Biochemist: The target is preprotein translocase subunit SecA from Bacillales, possibly just one domain of it: MFAVHFMEKNMVILTQVLRDIPSIDDDLKIKGRKGKVINVQETEENGIQVQVEFEKVVDKSKTSVKDLGKKKRK

The starting antibody Fv is: VH: EVQLVQSGAEVKKPGASVKVSCKASGYFYNNDAIHWVRQAPGQGLEWIGGIFPMFELEFYRRKFQGRVTMTADTSTSTVYMELSSLRSEDTAVYYCARDNEIDPEKEYWGQGTLVTVSS VL: DVQVTQSPSSLSASVGDRVTITCRSSESLLLSNGKNYLSWYLHKPGKAPQLLIYEASTRKSGVPDRFSGSGSGTDFTLTISSLQPEDFATYYCQQYRFTQRTFGQGTKVEIK

The two are predicted to dock like this:
């Protein structure tokens, strides 16, 4: 068993004892937020830090033709 | 003893969605997970994803990303798996299984739900 | 994904025979806590899969002692010391070291 610390940037958002260790690119949801594992690092005794990159919420009520063009980035 | 009862068989057309329920006979505890596993005709067992109802934590098989959604209603001890954009190869028996992160002996399976996808 | 490969894919045997099924993982299933995260399942048509062995070698309560698991790291074995009529089924190994749990392709044990 491992204490798994799920992190968004520098903030722990969930700590859970897991048998199964997350891997980079795993798809997950935490409290309704869809994300992907981008890093996994063992730490102190039986600790694992899992970095998660969450999907941004698209606000369709405010989307316009002009806004769609502006969100196209290189 | 702990029982998991799944919803009945479904027949769907390609492109549709199906939602299968899995009701536990008792409360979910913090370290309980519900996993979904399927078996297509002539094929082996395949893990689809898992949910920890009390932590609102979910993991999905990478090949199903975007097509599978799991939800839980802890007040009714029920977990749901929804598979969208159905294809003929999604024809399978779908099982839910409850396990526990602390006690490997606590593993229980539902009876299975046949989902048939045909034109 | 971690691949788990079983051998053989099928076999024919008689009641009383000793049966051996192997399972090979593409990555080590042994963790720093000294445990191997591999399970063995029995599956019959029309029934749910049935856990036999967890942590590579620990028999689940109620499973007959003719079933045993062994191995470590990447190579694992399920042995049935004296096959019984109820043991004709398909057997699966499963790795659960990683969240992306994977099953072997299965080994069908048929009556000779």
């Amino acid at each position: 068993m491992f204490a798994v610390h799920f992190m968004e940037k520098n903030m722990v958002i969930l700590t859970q004892v897991l048998r199964d260790i997350p891997s980079i690119d795993d798809d997950l949801k935490i409290k309704g937020r869809k994300g992907k594992v981008i890093n996994v690092q063992e730490t102190e005794e039986n600790g694992i830090q899992v970095q998660v990159e969450f999907e941004k919420v698209v606000d369709k009520s405010k989307t316009s033709v002009k806004d769609l063009g502006k969100k196209k980035r290189k | 003893e702990v029982q998991l009862v799944q919803s009945g068989a479904e027949v769907k057309k390609p492109g549709a969605s199906v939602k299968v329920s899995c009701k536990a006979s008792g409360y979910f505890y913090n370290n309980d997970a519900i996993h979904w596993v399927r078996q297509a005709p002539g094929q082996g067992l395949e893990w689809i994803g898992g949910i920890f109802p009390m932590f609102e934590l979910e993991f999905y098989r990478r090949k199903f990303q975007g097509r599978v959604t799991m939800t839980a209603d802890t007040s009714t001890s029920t977990v749901y798996m929804e598979l969208s954009s159905l294809r003929s190869e999604d024809t399978a028996v779908y099982y839910c299984a409850r396990d526990n992160e602390i006690d490997p002996e606590k593993e229980y399976w539902g009876q299975g739900t046949l989902v048939t996808v045909s034109s | 994904d971690v691949q788990v490969t079983q051998s053989p894919s099928s076999l024919s045997a008689s009641v009383g025979d000793r049966v051996t099924i192997t399972c090979r993982s593409s990555e080590s299933l042994l963790l720093s806590n000294g445990k191997n995260y591999l399970s063995w399942y029995l599956h019959k048509p029309g029934k749910a899969p049935q856990l036999l062995i967890y942590e590579a070698s620990t028999r689940k309560s109620g499973v007959p002692d003719r079933f045993s698991g062994s191995g470590s790291g990447t190579d694992f074995t399920l042995t049935i010391s004296s096959l019984q009529p109820e043991d004709f089924a398909t057997y699966y190994c499963q790795q659960y070291r990683f969240t992306q749990r994977t099953f072997g392709q299965g080994t069908k044990v048929e009556i000779k």

How does it sit?

Structural biologist: All structures and binding effects here are predictions, not experimental findings. H: and L: mark the heavy and light chains, each numbered sequentially, and target residues have no prefix.

H:Glu56, H:Glu58 and H:Tyr60 pair backbone to backbone with Lys31, Lys29 and Asp27, while H:Phe52, H:Leu57 and H:Phe59 cover hydrophobic side chains. H:Asp99 and H:Glu101 form salt bridges with Arg19. L:Arg97 and L:Thr99 hydrogen-bond to the Ile21 backbone, and L:Arg101 pairs with Asp20.

Biochemist: Could H:Asn30 to Thr boost binding?

Structural biologist: No, predicted binding stays about level. Either residue only grazes Gln16, so the starting sequence remains the working design.

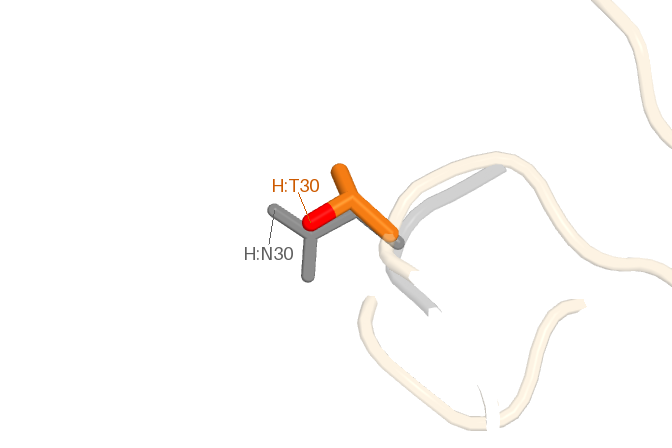
H:Asn30 to Thr, with the old side chain gray and the new orange; target residues, blue in other close-ups, are too distant to appear. Each close-up shows one of several predicted models, with close polar atoms joined by dashes; the description keeps to bonds found in a majority of the models.

Biochemist: What happens to affinity with L:Gln100 to Arg?

Structural biologist: Predicted affinity falls, so glutamine stays. It only brushes Asp26, and the arginine variant cannot be placed reliably, leaving the cause unclear.

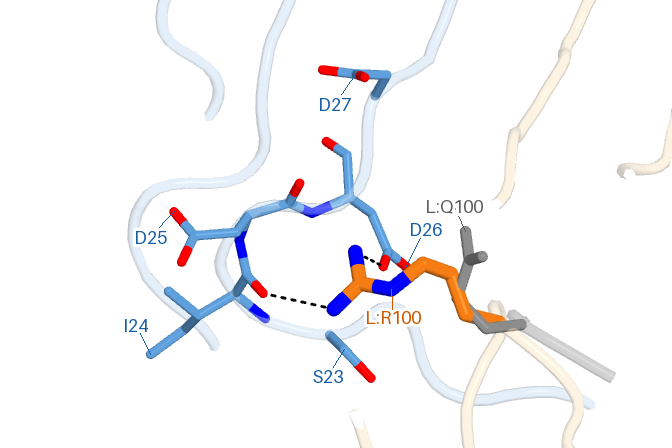
L:Gln100 to Arg, with target residues Ser23 through Asp27.

Biochemist: What is the net effect of H:Glu56 to Gln together with H:Glu101 to Phe?

Structural biologist: A net loss in modelled binding, so neither is kept. H:Glu56 lies against Lys31, and H:Glu101 forms a salt bridge with Arg19 that phenylalanine cannot make. With two substitutions and no trustworthy structure, though, neither can be singled out.

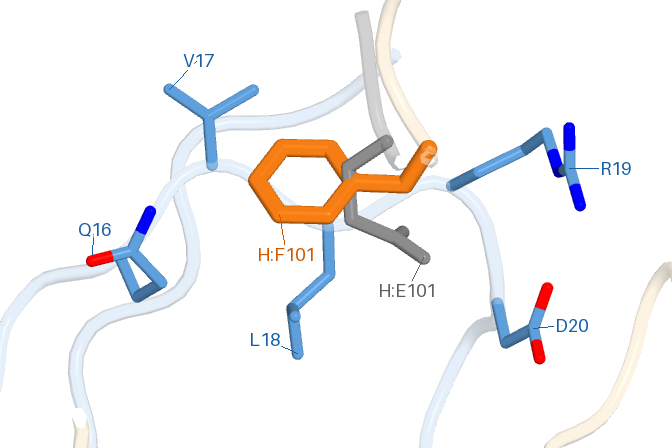
H:Glu101 to Phe, with target residues Gln16 through Asp20.

Biochemist: Explain what H:Phe55 to Glu does.

Structural biologist: It greatly enhances predicted binding and enters the working design. This CDR-H2 position rests on Gln16 before and after, and H:Leu57 now reaches Gln16 too. A polar side chain may suit that amide better than an aromatic ring, but the contacts hardly explain so large a gain.

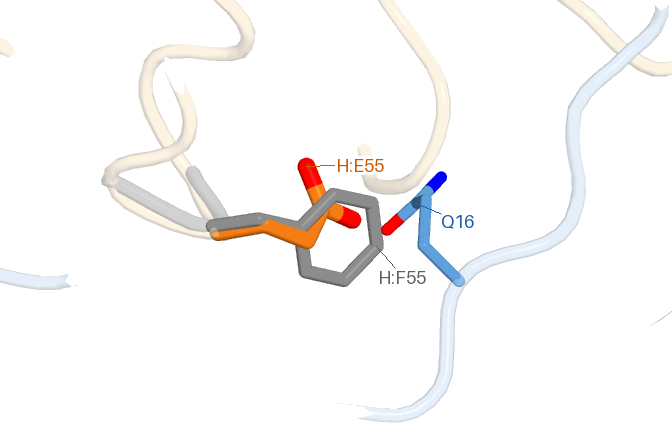
H:Phe55 to Glu beside the target's Gln16.

Biochemist: Would you keep L:Asn33 to Lys or drop it?

Structural biologist: Either way; computed binding hardly shifts, and asparagine stays. It skims Met1, Phe2 and Asn46, whereas lysine forms a salt bridge with Glu45. The cost of shedding water may offset that attraction.

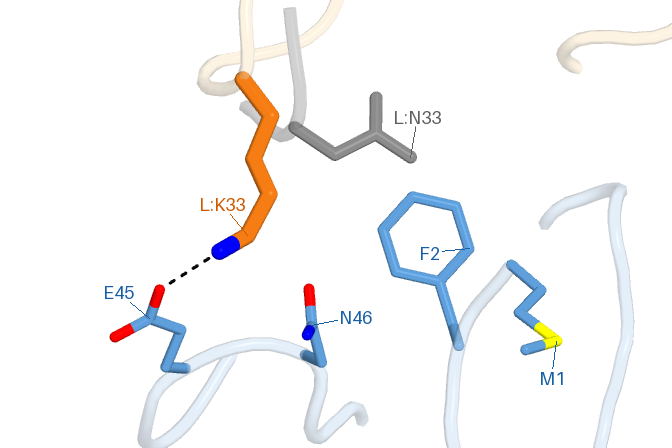
L:Asn33 to Lys, with the target's Met1, Phe2, Glu45 and Asn46.

Biochemist: Could H:Leu57 to His strengthen binding?

Structural biologist: No, it is predicted to reduce binding, so leucine stays. Leucine nestles against Phe6, Leu14 and Gln16. Histidine keeps those neighbours, adds Ile30 and hydrogen-bonds to Gln16, but H:Asn31 loses its bond to Gln16, and H:Phe59 leaves Phe6 and Pro22. A polar ring probably unsettles this largely hydrophobic patch.

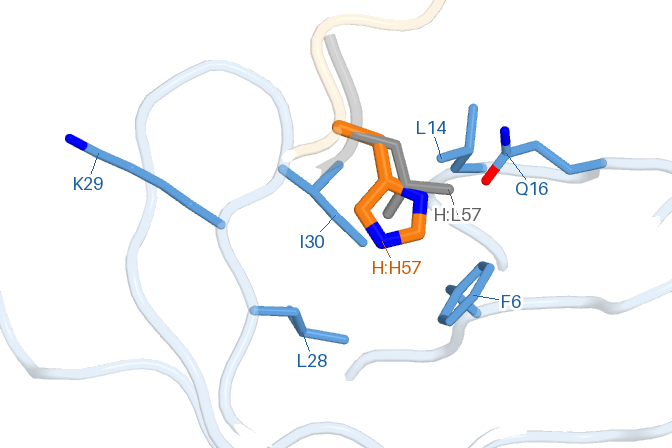
H:Leu57 to His among the target's Phe6, Leu14, Gln16 and Ile30.

Biochemist: What happens when H:Glu56 to Lys is introduced?

Structural biologist: Modelled affinity holds about steady, and glutamate stays. Both residues lie against Lys31 and bond to its backbone. Since reversing the charge matters so little, the main chain probably does the work.

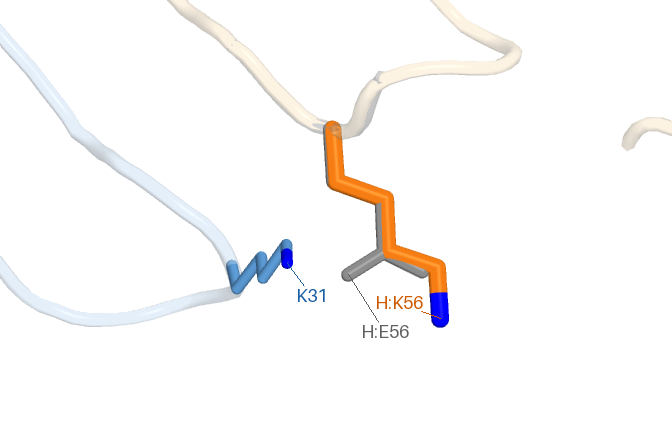
H:Glu56 to Lys next to the target's Lys31.

Biochemist: What is the net effect of L:Thr99 to Glu?

Structural biologist: A predicted loss in binding, so threonine is retained. Glutamate preserves the backbone pairing with Ile21 but lacks threonine's additional hydrogen bond there. It also presses a negative charge against Asp20, and both changes plausibly hurt.

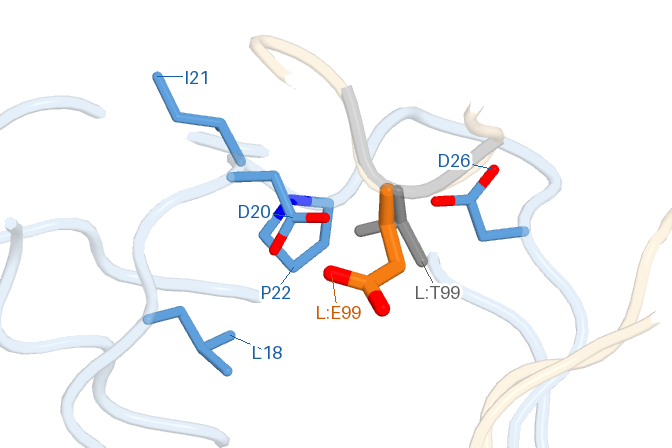
L:Thr99 to Glu, with the target's Asp20, Ile21 and Pro22.

Biochemist: Explain what L:Ser32 to Arg plus L:Gln100 to His does.

Structural biologist: The pair impairs computed binding and is discarded. Serine lightly touches Phe2 and Glu42, while arginine forms a salt bridge with Glu42. Histidine, like glutamine, scarcely reaches Asp26. Elsewhere H:Ile102 comes away from Met1, which may contribute, but the blame cannot be assigned to either substitution.

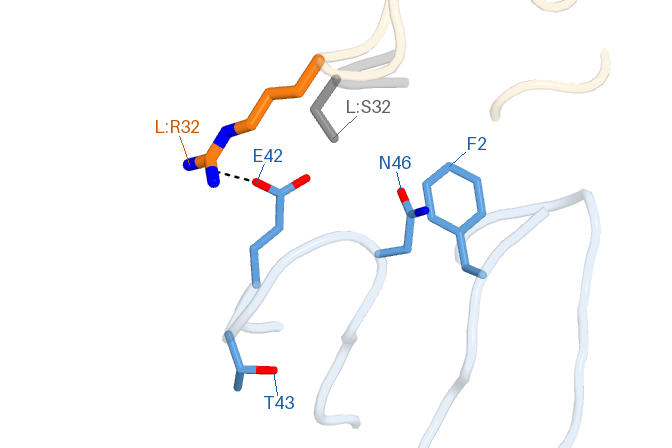
L:Ser32 to Arg, with the target's Phe2, Glu42, Thr43 and Asn46.

Biochemist: Would you keep or drop H:Glu101 to Thr?

Structural biologist: Keep it; predicted binding improves. In CDR-H3, glutamate lies along Val17, Leu18 and Arg19, holding Arg19 by a salt bridge and a hydrogen bond, but it also sits near Asp20. Threonine stays against Val17 and Leu18 and bonds to the Val17 backbone. That bond and relief from Asp20's like charge may outweigh the lost bridge.

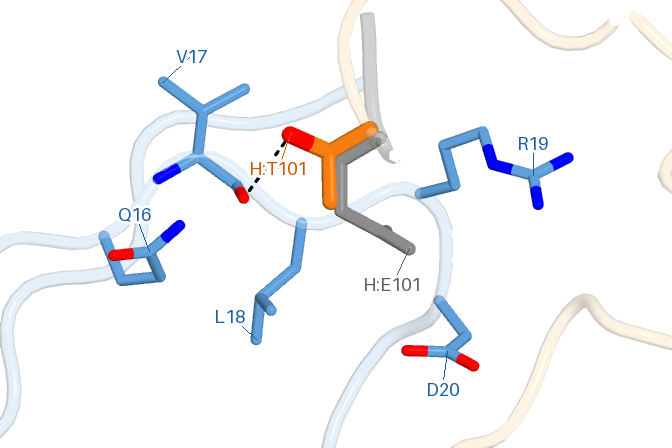
H:Glu101 to Thr along target residues Gln16 through Asp20.

Biochemist: Could H:Asn30 to Thr boost binding in this working design?

Structural biologist: No, binding is again expected to stay level. Neither residue makes a lasting target contact, and asparagine remains.

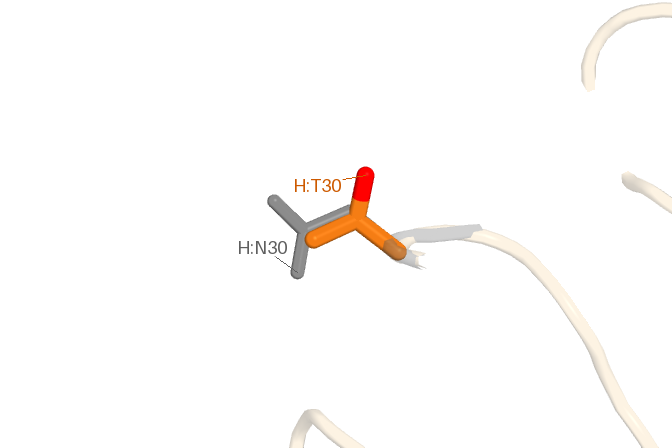
H:Asn30 to Thr, with no target residue near enough to draw.

Biochemist: What happens to affinity with L:Leu31 to Tyr?

Structural biologist: Computed affinity holds roughly steady, so leucine stays. Both cover Phe2 and Ile21, and tyrosine adds a hydrogen bond to Glu42. L:Thr99 gains one to Asp20, while H:Thr101 replaces L:Tyr37 against Arg19. The larger ring seems to fit without adding much.

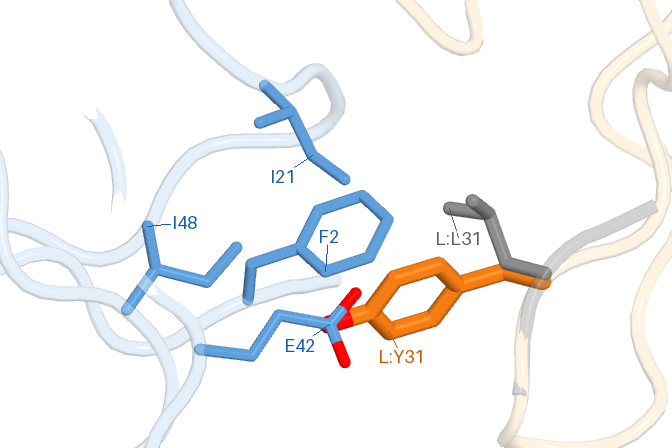
L:Leu31 to Tyr among the target's Phe2, Ile21, Glu42 and Ile48.

Biochemist: What is the net effect of H:Met54 to Val?

Structural biologist: A net gain in predicted binding, and valine is carried forward. Neither residue consistently touches the target, so contacts do not explain it. A compact, branched side chain might help shape CDR-H2.

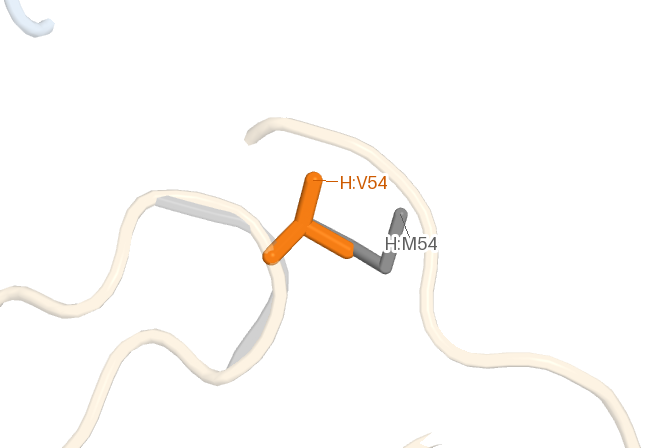
H:Met54 to Val, with no target residue within drawing range.

Biochemist: Explain what H:Glu58 to Asp with H:Thr101 to Glu does.

Structural biologist: It impairs modelled binding, and neither is adopted. Aspartate keeps the contacts with Lys29 and adds a salt bridge, while the H:Met70 backbone also bonds to Lys29. H:Glu101 trades threonine's Val17 bond for the Arg19 bridge and again approaches Asp20, and H:Asn100 loses its backbone bond to Arg19. Undoing the earlier threonine gain is a plausible cause, but the aspartate's own effect is unknown.

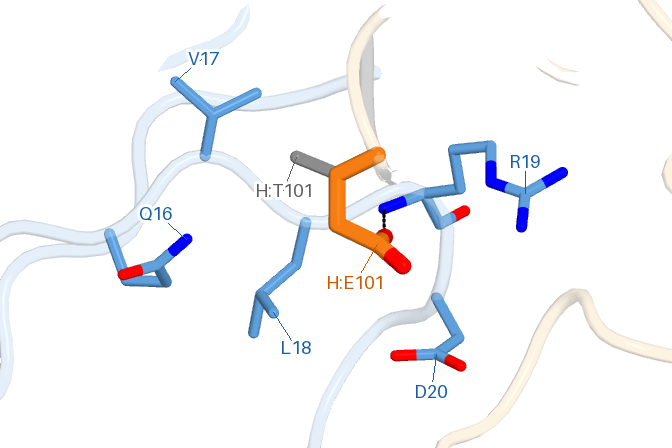
H:Thr101 to Glu beside target residues Gln16 through Asp20.

Biochemist: Would you keep L:Lys60 to Arg?

Structural biologist: Either way; predicted binding barely moves, and lysine stays. This CDR-L2 position has no stable contact with the target in either form.

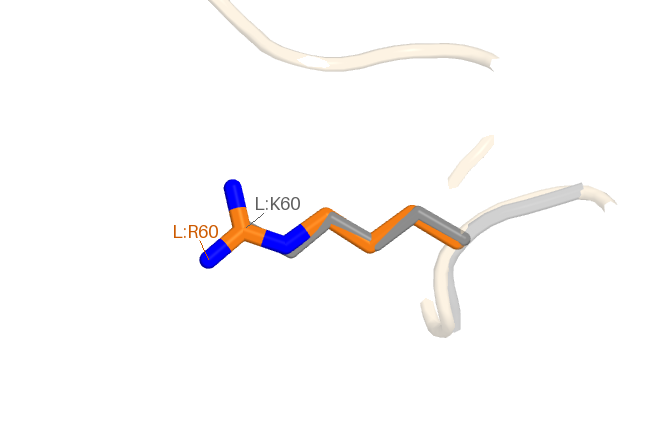
L:Lys60 to Arg, with no target residue close enough to show.

Biochemist: Could H:Tyr29 to Ser with H:Asp99 to Glu boost binding?

Structural biologist: Yes, they are predicted to boost it, and both are kept. Neither H:Tyr29 nor H:Ser29 steadily contacts the target, and the longer H:Glu99 preserves the Arg19 salt bridge. H:Glu55 shifts from Gln16 to Leu14 and gains a salt bridge with Lys31. The H:Asn30 backbone replaces H:Asn31 in bonding to Gln16, and H:Asn100 loses its Arg19 bond. The loops may settle more favorably, though neither substitution can be credited alone.

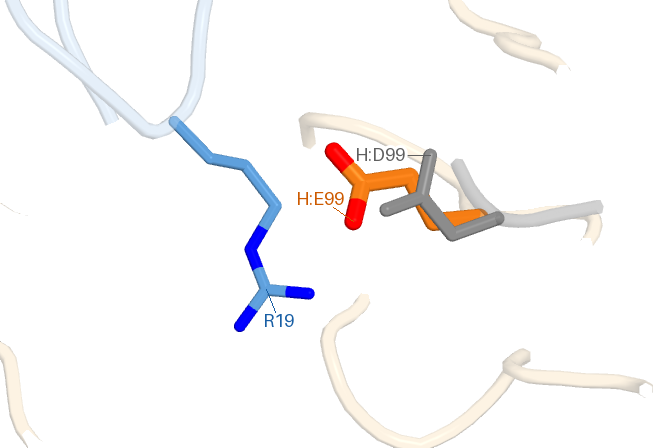
H:Asp99 to Glu beside the target's Arg19.

Biochemist: Which design comes out best overall?

Structural biologist: The one combining H:Tyr29 to Ser, H:Met54 to Val, H:Phe55 to Glu, H:Asp99 to Glu and H:Glu101 to Thr. Its interface is modelled with confidence, and it is predicted to bind far better than the start. Its sequence is: VH: EVQLVQSGAEVKKPGASVKVSCKASGYFSNNDAIHWVRQAPGQGLEWIGGIFPVEELEFYRRKFQGRVTMTADTSTSTVYMELSSLRSEDTAVYYCARENTIDPEKEYWGQGTLVTVSS VL: DVQVTQSPSSLSASVGDRVTITCRSSESLLLSNGKNYLSWYLHKPGKAPQLLIYEASTRKSGVPDRFSGSGSGTDFTLTISSLQPEDFATYYCQQYRFTQRTFGQGTKVEIK

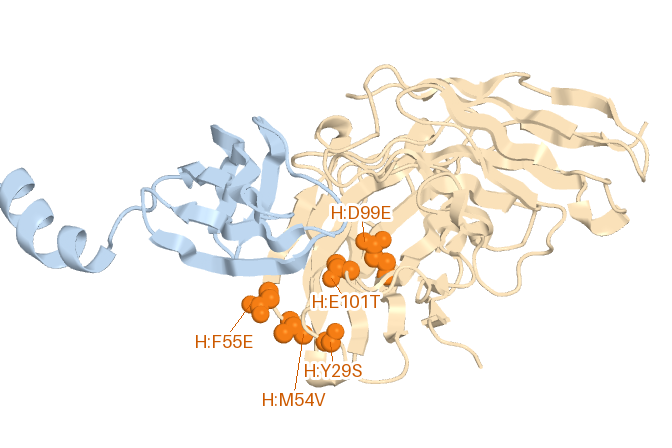
The final complex, with the target pale blue, the binder pale orange and side chains that differ from the start as orange spheres.

Biochemist: So what does this target want from a binder?

Structural biologist: The predictions favor backbone pairing, from H:Glu56 and H:Glu58 to Lys31 and Lys29, and from L:Arg97 and L:Thr99 to Ile21. Around it they favor hydrophobic side chains: H:Phe52, H:Leu57 and H:Phe59 over Phe6, Leu14 and Leu18, and L:Leu31, or tyrosine there, over Phe2 and Ile21. The preferred polar partners are H:Glu55 near Lys31, an acid at H:99 for Arg19, L:Arg101 for Asp20, and the small, neutral H:Thr101 beside Val17.

They argue against acids close to Asp20, histidine at H:57 and arginine at L:100. An extra salt bridge or hydrogen bond does not by itself promise better predicted binding, while a residue outside the contacts, such as H:Val54, can still help.